Design review of a minibinder against an Oxalobacteraceae Cache domain-containing protein

The target is a Cache domain-containing protein from an Oxalobacteraceae bacterium, possibly a single domain of it: MAEEERARHSLRRHITLTTLLIFLASIWALSYYASRMLRVDIGRLLADQQSSTVAYVAAEIDNQLRDRVLALEKVAHSIDRTLLNDPAAMQQWLENQSVVQSMFNSGLVAVSLDGVAVADVPVVAGRRGTNYADNAATHITLTQGKSVIGRPLVGRVLQQPLFNINAPIRDAQGQVIGALFGVINLAKPNFLDRIGERRYMSRSNAWPACPASASRCKRCRS

The starting design is a minibinder of 64 residues: MEKIYFPEGFFSGLSKEELEKFLKEIFSNKKSSQLLYLYLIAKYEPDPEIREIAKELFKKYASQ

Co-folded model of the target and the binder:
Amino acid sequence: MAEEERARHSLRRHITLTTLLIFLASIWALSYYASRMLRVDIGRLLADQQSSTVAYVAAEIDNQLRDRVLALEKVAHSIDRTLLNDPAAMQQWLENQSVVQSMFNSGLVAVSLDGVAVADVPVVAGRRGTNYADNAATHITLTQGKSVIGRPLVGRVLQQPLFNINAPIRDAQGQVIGALFGVINLAKPNFLDRIGERRYMSRSNAWPACPASASRCKRCRS
Amino acid sequence: MEKIYFPEGFFSGLSKEELEKFLKEIFSNKKSSQLLYLYLIAKYEPDPEIREIAKELFKKYASQ
């Protein structure tokens, strides 16, 4: 009797353990499968929506950049050697380029073949006379005669994140004699703010106004 | 538009989290500047690892 009860207990334990293991394995398999299917389905829906939005934003950035390159090239084509060699005339001429100025929120800079800035609009202390020849984008424009979008970097004079679009300045013979920079400061309102407005931006979509003293606007200085 | 050149090395070795922290510190809540910056990195950065990180972040921020 005691041996038969032990044998029945052992058999019940083996059946119970086997059933429990199968049940737990089934639960784990179903949970894994359901969890994996849910992640795939959600990922697919988000990727489709994100892909459409991303493509729109990327196309708008490309369009805005292309328009600025073309406008800058057109203005650079109007500059000749006589104008470029007269810093006062070059400065005054640049100040009259209001449409292209509005496309570049930190202004326009004309540089000689040496890479030295001969005029800038608006005038920034220390910008004229600065040598940009060691900037790779400047080098390409001056030596190859190609328009270039420079890498975002912290500007030497402005000390803020910016990038330049460079266009070659040529003489009547087509020889490169300098370059025209359009400066886009990424810490200031820029041409992409319209994209933010169209996408239901928050009430803080405007860049906080910095006081006339830069030292009072810690956010702009970092 | 001709070939775009990015000088080597500024972002070399950055992780995704380090780049995101940099964007927040420099641009705070200015999404438009963050998107433009990420687009330029994703398209023109010489380091392919950094290009992929920037592409990921661009997709994330553009869809928000």
């Amino acid at each position: 009797m005691a041996e038969e009860e032990r044998a029945r207990h052992s058999l019940r334990r083996h059946i119970t353990l086997t059933t429990l293991l199968i049940f737990l394995a089934s639960i784990w398999a179903l949970s894994y499968y359901a969890s994996r299917m849910l992640r795939v389905d959600i990922g697919r829906l988000l990727a489709d929506q994100q892909s459409s939005t991303v493509a729109y934003v990327a196309a708008e950035i490309d369009n805005q950049l292309r328009d600025r390159v073309l406008a800058l090239e057109k203005v650079a084509h109007s500059i000749d050697r006589t104008l470029l060699n007269d810093p006062a005339a070059m400065q005054q001429w640049l100040e009259n380029q209001s449409v292209v100025q509005s496309m570049f929120n930190s202004g326009l800079v004309a540089v000689s073949l040496d890479g030295v800035a001969v005029a800038d609009v608006p005038v920034v202390a220390g910008r004229r006379g600065t040598n940009y020849a060691d900037n790779a984008a400047t080098h390409i424009t001056l030596t190859q005669g190609k328009s270039v979008i420079g890498r975002p970097l912290v500007g030497r004079v402005l000390q803020q994140p910016l990038f330049n679009i460079n266009a070659p300045i040529r003489d009547a013979q087509g020889q490169v004699i300098g370059a025209l920079f359009g400066v886009i400061n990424l810490a200031k309102p820029n041409f992409l703010d319209r994209i933010g407005e169209r996408r239901y931006m928050s009430r803080s979509n405007a860049w906080p106004a910095c006081p006339a003293s830069a030292s009072r606007c810690k956010r702009c200085r970092s | 538009m001709e070939k775009i050149y990015f000088p080597e090395g500024f972002f070399s070795g950055l992780s995704k989290e380090e780049l995101e922290k940099f964007l927040k510190e420099i641009f705070s809540n200015k999404k438009s500047s963050q998107l433009l910056y990420l687009y330029l990195i994703a398209k023109y950065e010489p380091d392919p690892e950094i290009r992929e990180i920037a592409k990921e972040l661009f997709k994330k921020y553009a869809s928000q």

The site includes a target helix carrying V54, V57, A58, I61 and D62, and a nonpolar patch formed by P152, P161, F163, L186, F191 and L192, with the polar R151, N190 and D193 alongside. The binder's second helix spans both regions, and its third helix rests on the target helix. Its first helix reaches target P161, while its N-terminal loop runs past target residues I149 to P152.

All structures and binding effects described here are computed, and none has been measured. Each mutant is made from, and compared with, the best design so far, called the reference.

1. Four replacements come together: M1G, I4L, P46D and K55L. In the binder's N-terminal loop, M1 lies against target R66 and V69, and I4 against target I149. Neither loop residue P46 nor K55 in the third helix has a lasting contact. The set is predicted to improve binding, and this mutant becomes the reference. The binder shifts, with G1 only grazing target E73 and S147, L4 still on I149, and D46 and L55 without steady partners. These contacts do not explain the gain, and no single replacement can be credited.

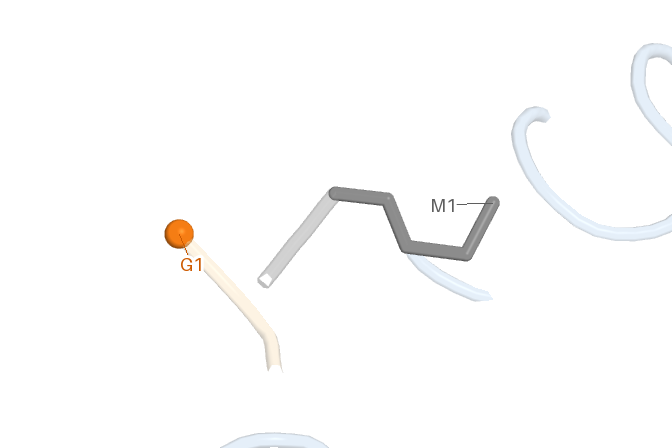
M1G, with the old binder laid onto the new pose, the old side chain in gray and the new residue in orange; target residues, blue in other close-ups, are too distant to be drawn. Dashes in these pictures mark polar contacts in a single prediction; the discussion ignores those that don't recur across predictions.

2. P7Y replaces a proline in the N-terminal loop that rests against target R151. Predicted binding is essentially unchanged, so the reference keeps P7. The tyrosine meets the same arginine, while binder L36 loses its contact with target L192. A larger, aromatic ring appears to offer no net advantage over proline here.

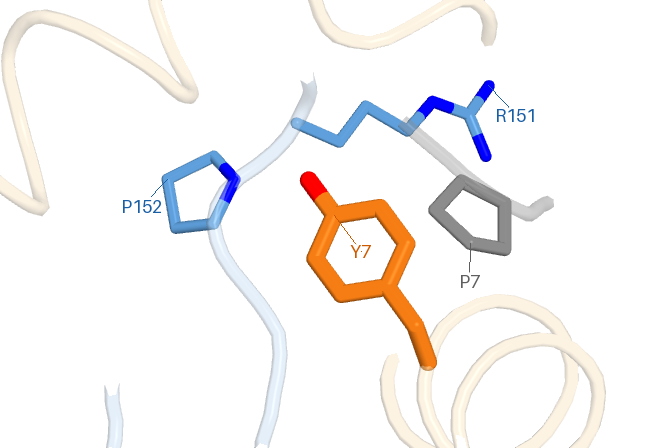
P7Y beside target R151 and P152, with the old binder laid onto the new pose.

3. In the same loop, F10Q puts a polar amide in place of a ring that also leans on target R151. The replacement is predicted to be harmless, but brings no gain and is not kept. The pose moves, and Q10 finds no stable partner on the target. This suggests that the contact between F10 and the arginine contributes little.

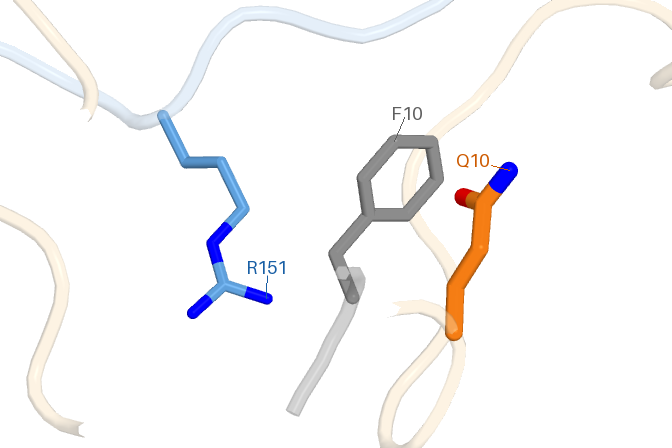
F10Q shown with target R151.

4. S32H alters a serine in the second helix that touches target L192 and D193 and forms a hydrogen bond with the latter. The predicted effect is negative, and the reference stands. H32 lies against target G196 in a shifted pose. The hydrogen bond is gone, as is the salt bridge from binder K30 to D193, and contacts rearrange along the N-terminal loop and first helix. Histidine probably cannot present a donor to the aspartate from where the short serine does.

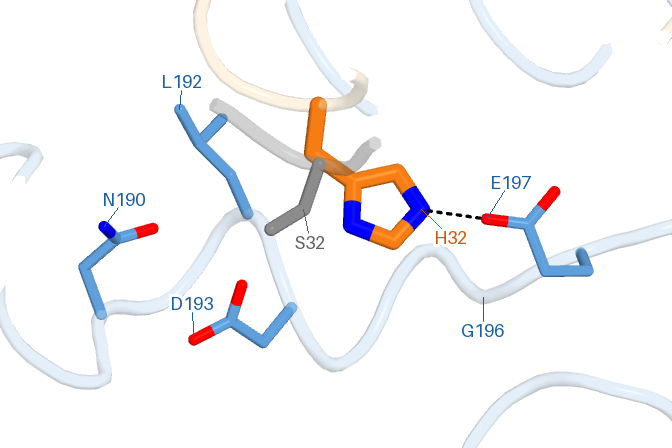
S32H among target N190, L192, D193, G196 and E197.

5. Binder A62, in the third helix, sits on target V54 and V57, and A62Y greatly enlarges it. This mutant is less likely to bind, by the model, and is set aside. The tyrosine keeps both valines, adds target T53 and forms a hydrogen bond with the backbone of target R199. However, the binder moves: its F58 leaves target V57 and A58, and its F6 leaves target P152. Making room for the ring seems to cost more than the new contacts return.

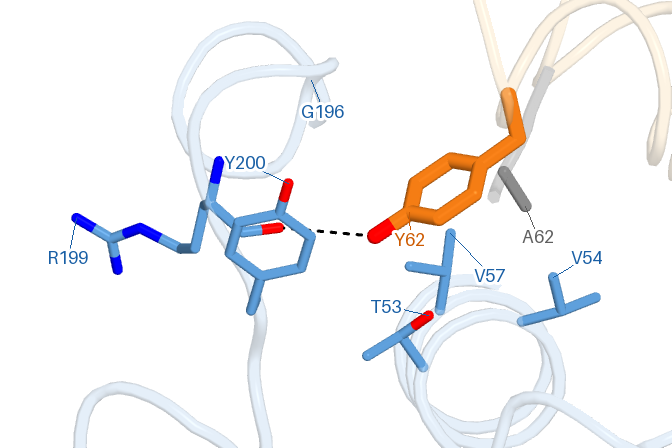
A62Y with target T53, V54, V57, G196, R199 and Y200.

6. This mutant combines E2Y, K30I, S32F and L40M. In the binder's loops, E2 touches target V69, and K30 touches target A187 and forms a salt bridge with D193. In the second helix, S32 engages target L192 and D193, and L40 rests on target F163. The combination is expected to reduce affinity sharply and is dropped. The binder can no longer be placed reliably, so its new contacts are unknown. Removing both polar partners of D193 is a plausible cause, although the four replacements cannot be separated.

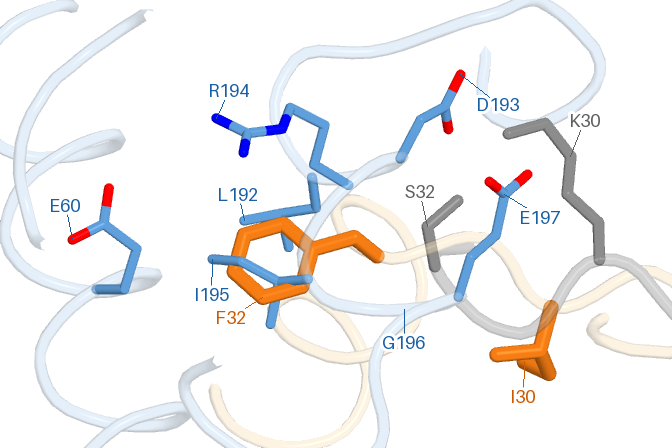
S32F and K30I, with the mutant laid onto the earlier design's pose, near target E60 and L192 to E197.

7. S32A removes only the hydroxyl from the serine that contacts target L192 and bonds to D193. It is predicted to impair binding, so serine stays. A32 still touches L192 but no longer engages D193. Since alanine adds no bulk, the result points to the hydrogen bond itself as the valuable feature.

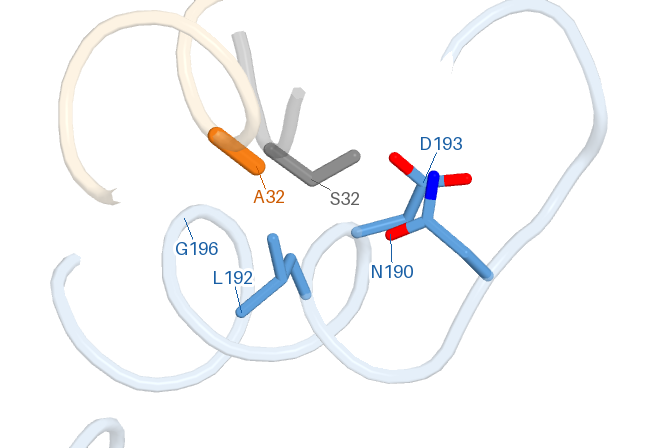
S32A beside target N190, L192, D193 and G196.

8. F6H changes an N-terminal loop residue that lies against target R151 and P152. The replacement is predicted to be helpful and is carried into the reference. The binder settles differently, with H6 just brushing target L153. The smaller, more polar ring may let the loop sit more favorably, but so sparse a contact does not account for the gain.

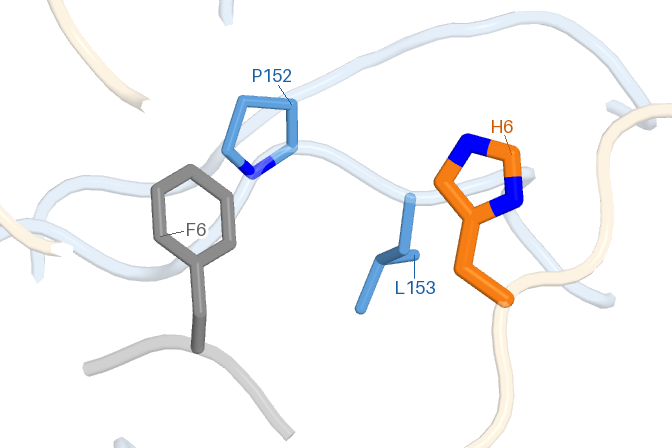
F6H near target P152 and L153, with the old binder laid onto the new pose.

9. S33M replaces a second-helix serine that touches target L186 and forms hydrogen bonds with its backbone and with target N190. The predicted effect is strongly negative, and S33 is retained. Methionine still touches L186 but makes neither bond. In the altered pose, binder I26 and F27 leave target P161 and binder L36 leaves L186, while new contacts form with target V69 and P152. A long side chain with no hydroxyl probably both removes a polar anchor and displaces the packing around it.

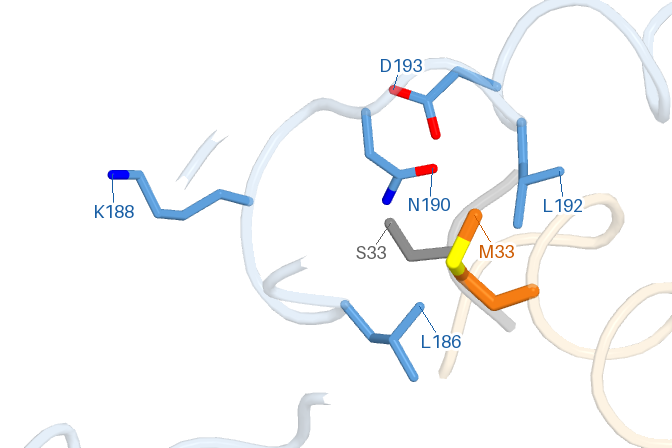
S33M among target L186, K188, N190, L192 and D193.

10. K30N shortens and neutralizes the loop lysine that forms a salt bridge with target D193. By the model, this mutant is about as likely to bind as the reference, which stays as it is. N30 makes only glancing contact with target L186, K188 and D193. As the pose shifts, binder L4 reaches target Y132 and L153, and binder H6 bonds to the backbone of target P152. Either the salt bridge matters little or these additions offset its loss.

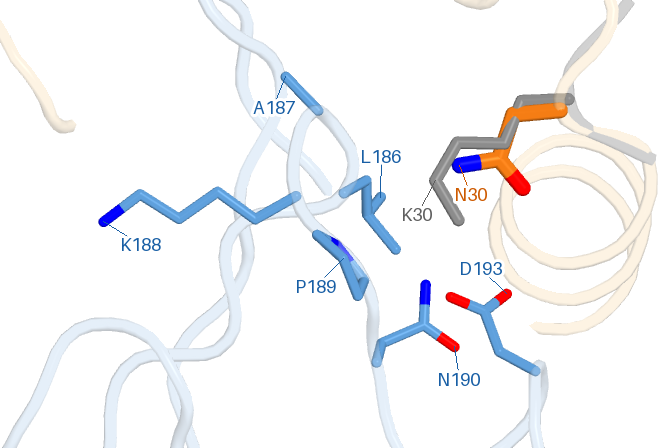
K30N alongside target L186 to N190 and D193.

11. In the first helix, I26W enlarges a residue resting on target P161. The predicted effect is neutral, and the replacement is not adopted. Tryptophan keeps P161 and extends to target L153 and V154. There appears to be room for a large nonpolar side chain, though covering more surface brings no evident benefit.

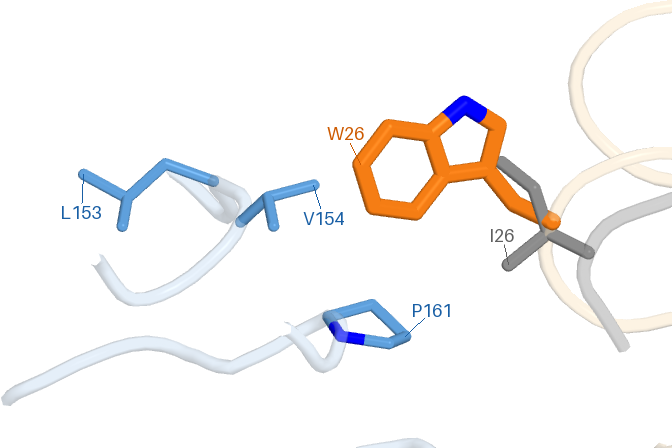
I26W with target L153, V154 and P161.

12. S32Y exchanges the serine that touches target L192 and bonds to D193 for a much longer hydroxyl-bearing residue. It is predicted to be harmful, leaving the reference unchanged. Y32 lies against target L192, I195 and G196 without the hydrogen bond, and the binder shifts so that its L36 loses target F191. As with histidine and alanine, the missing bond to D193 is the likely cause: a hydroxyl seems useful only at the proper reach.

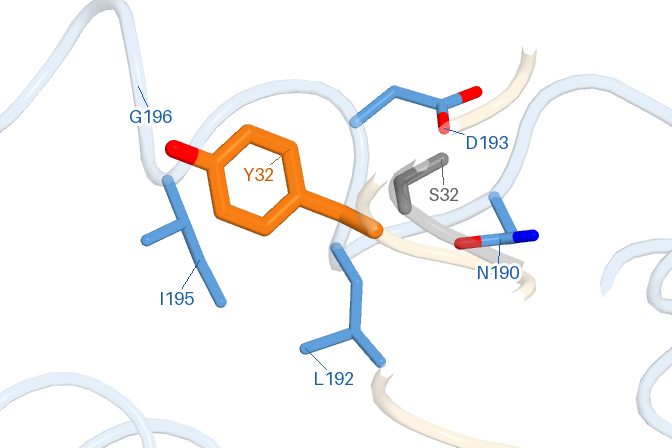
S32Y among target N190, L192, D193, I195 and G196.

13. Y37F takes the hydroxyl off a second-helix tyrosine that sits against target P152 and L186. This is expected to enhance affinity, and the mutant becomes the reference. F37 keeps both contacts. Elsewhere, binder H6 now touches target V154 and forms a backbone-to-backbone hydrogen bond with it, and binder E8 bonds to target N135. Binder S33 and A62 lose packing against target L186 and V57, respectively. A plain ring may suit these nonpolar neighbors better, and some of the benefit may come through the loop's new bonds.

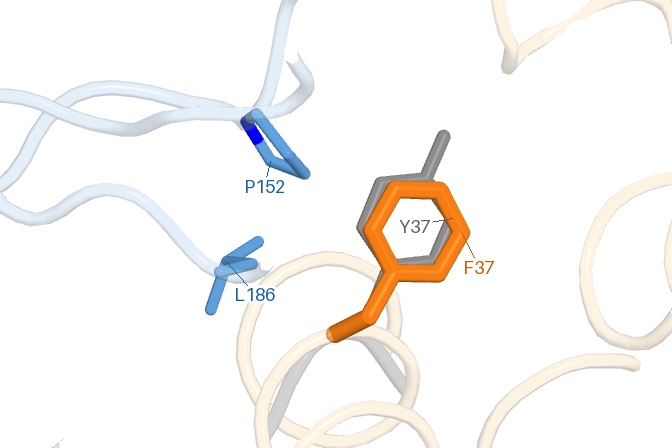
Y37F beside target P152 and L186.

14. G1H, E2S, K31W and L36F are made together. G1 and E2 at the binder's N-terminus and K31 in its second helix have no persistent contacts, whereas L36, in that helix, meets target F163, L186 and F191. The mutant is predicted to impair binding severely and is discarded. H1 remains free, S2 grazes target K146, and W31 grazes target I195. F36 leaves L186 but adds target I61, L65, L192 and I195. The pose changes, and although binder L4 gains contacts, the loop's bonds to target V154 and N135 disappear. The larger ring may push the binder out of position, but its effect is not isolated.

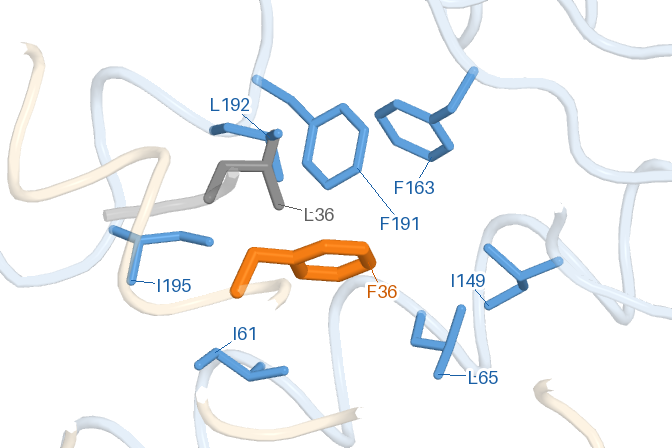
L36F among target I61, L65, I149, F163, F191, L192 and I195.

15. This mutant carries L4V, F11L, I26K and L40Y. In the N-terminal loop, L4 skims target V154 and F11 rests on target P152. In the binder's helices, I26 meets target P161, and L40 meets target P152 and F163. Binding is far less likely, by the model, so the reference is kept. V4 touches target L153, L11 only brushes R151, and K26 has no steady partner. Y40 lies along target I149 to P152 and bonds to the I149 backbone, while the shifted binder loses its bonds to target V154 and N135. Charge at a nonpolar contact and extra bulk at position 40 are both plausible causes, but neither is tested alone.

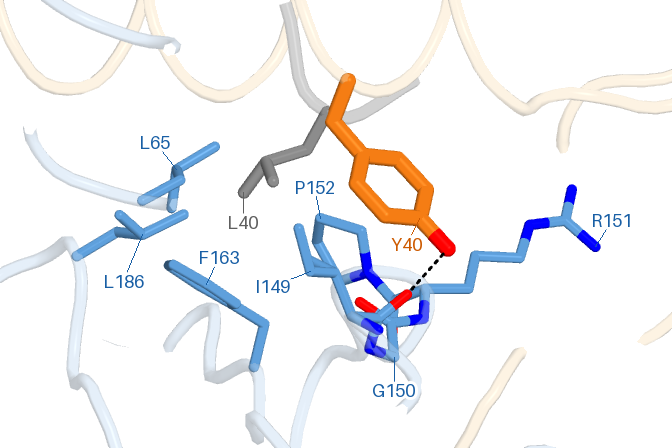
L40Y with target L65, I149 to P152, F163 and L186.

The best design overall is mutant 13, which carries M1G, I4L, F6H, Y37F, P46D and K55L. It is predicted to bind far better than the starting design, and its interface is modelled with confidence. Its sequence is: GEKLYHPEGFFSGLSKEELEKFLKEIFSNKKSSQLLFLYLIAKYEDDPEIREIALELFKKYASQ

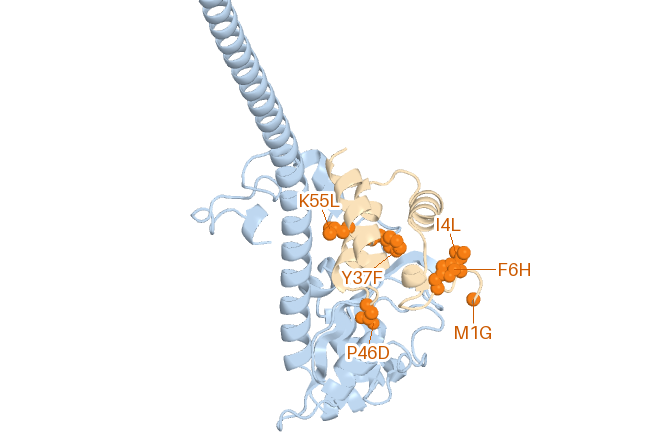
The whole final complex, with the target in pale blue, the binder in pale orange and the side chains that differ from the start as orange spheres.

The predictions favor a binder whose second helix combines small polar anchors with moderately sized nonpolar side chains. Serine is preferred at binder position 32, bonding to target D193, and at 33, bonding to target N190 and the L186 backbone. Binder L36, F37 and L40 cover the patch formed by target P152, F163, L186 and F191, with phenylalanine favored over tyrosine at 37. In the N-terminal loop, histidine is favored over phenylalanine at 6. Alanine is preferred to tyrosine at 62, probably because it leaves binder F58 seated on the target helix.

The final model also pairs binder Y39 and K43 with target D62, and binder E8, E45 and D46 with target R151, though none of these is tested individually. Binder positions 7, 10, 26 and 30 each tolerate the single replacement tried. The predictions argue against replacing either anchoring serine and, less certainly because the evidence comes from combined replacements, against aromatic rings at 36 or 40 and a charge at 26. On this target, a larger side chain often touches more residues without improving predicted binding.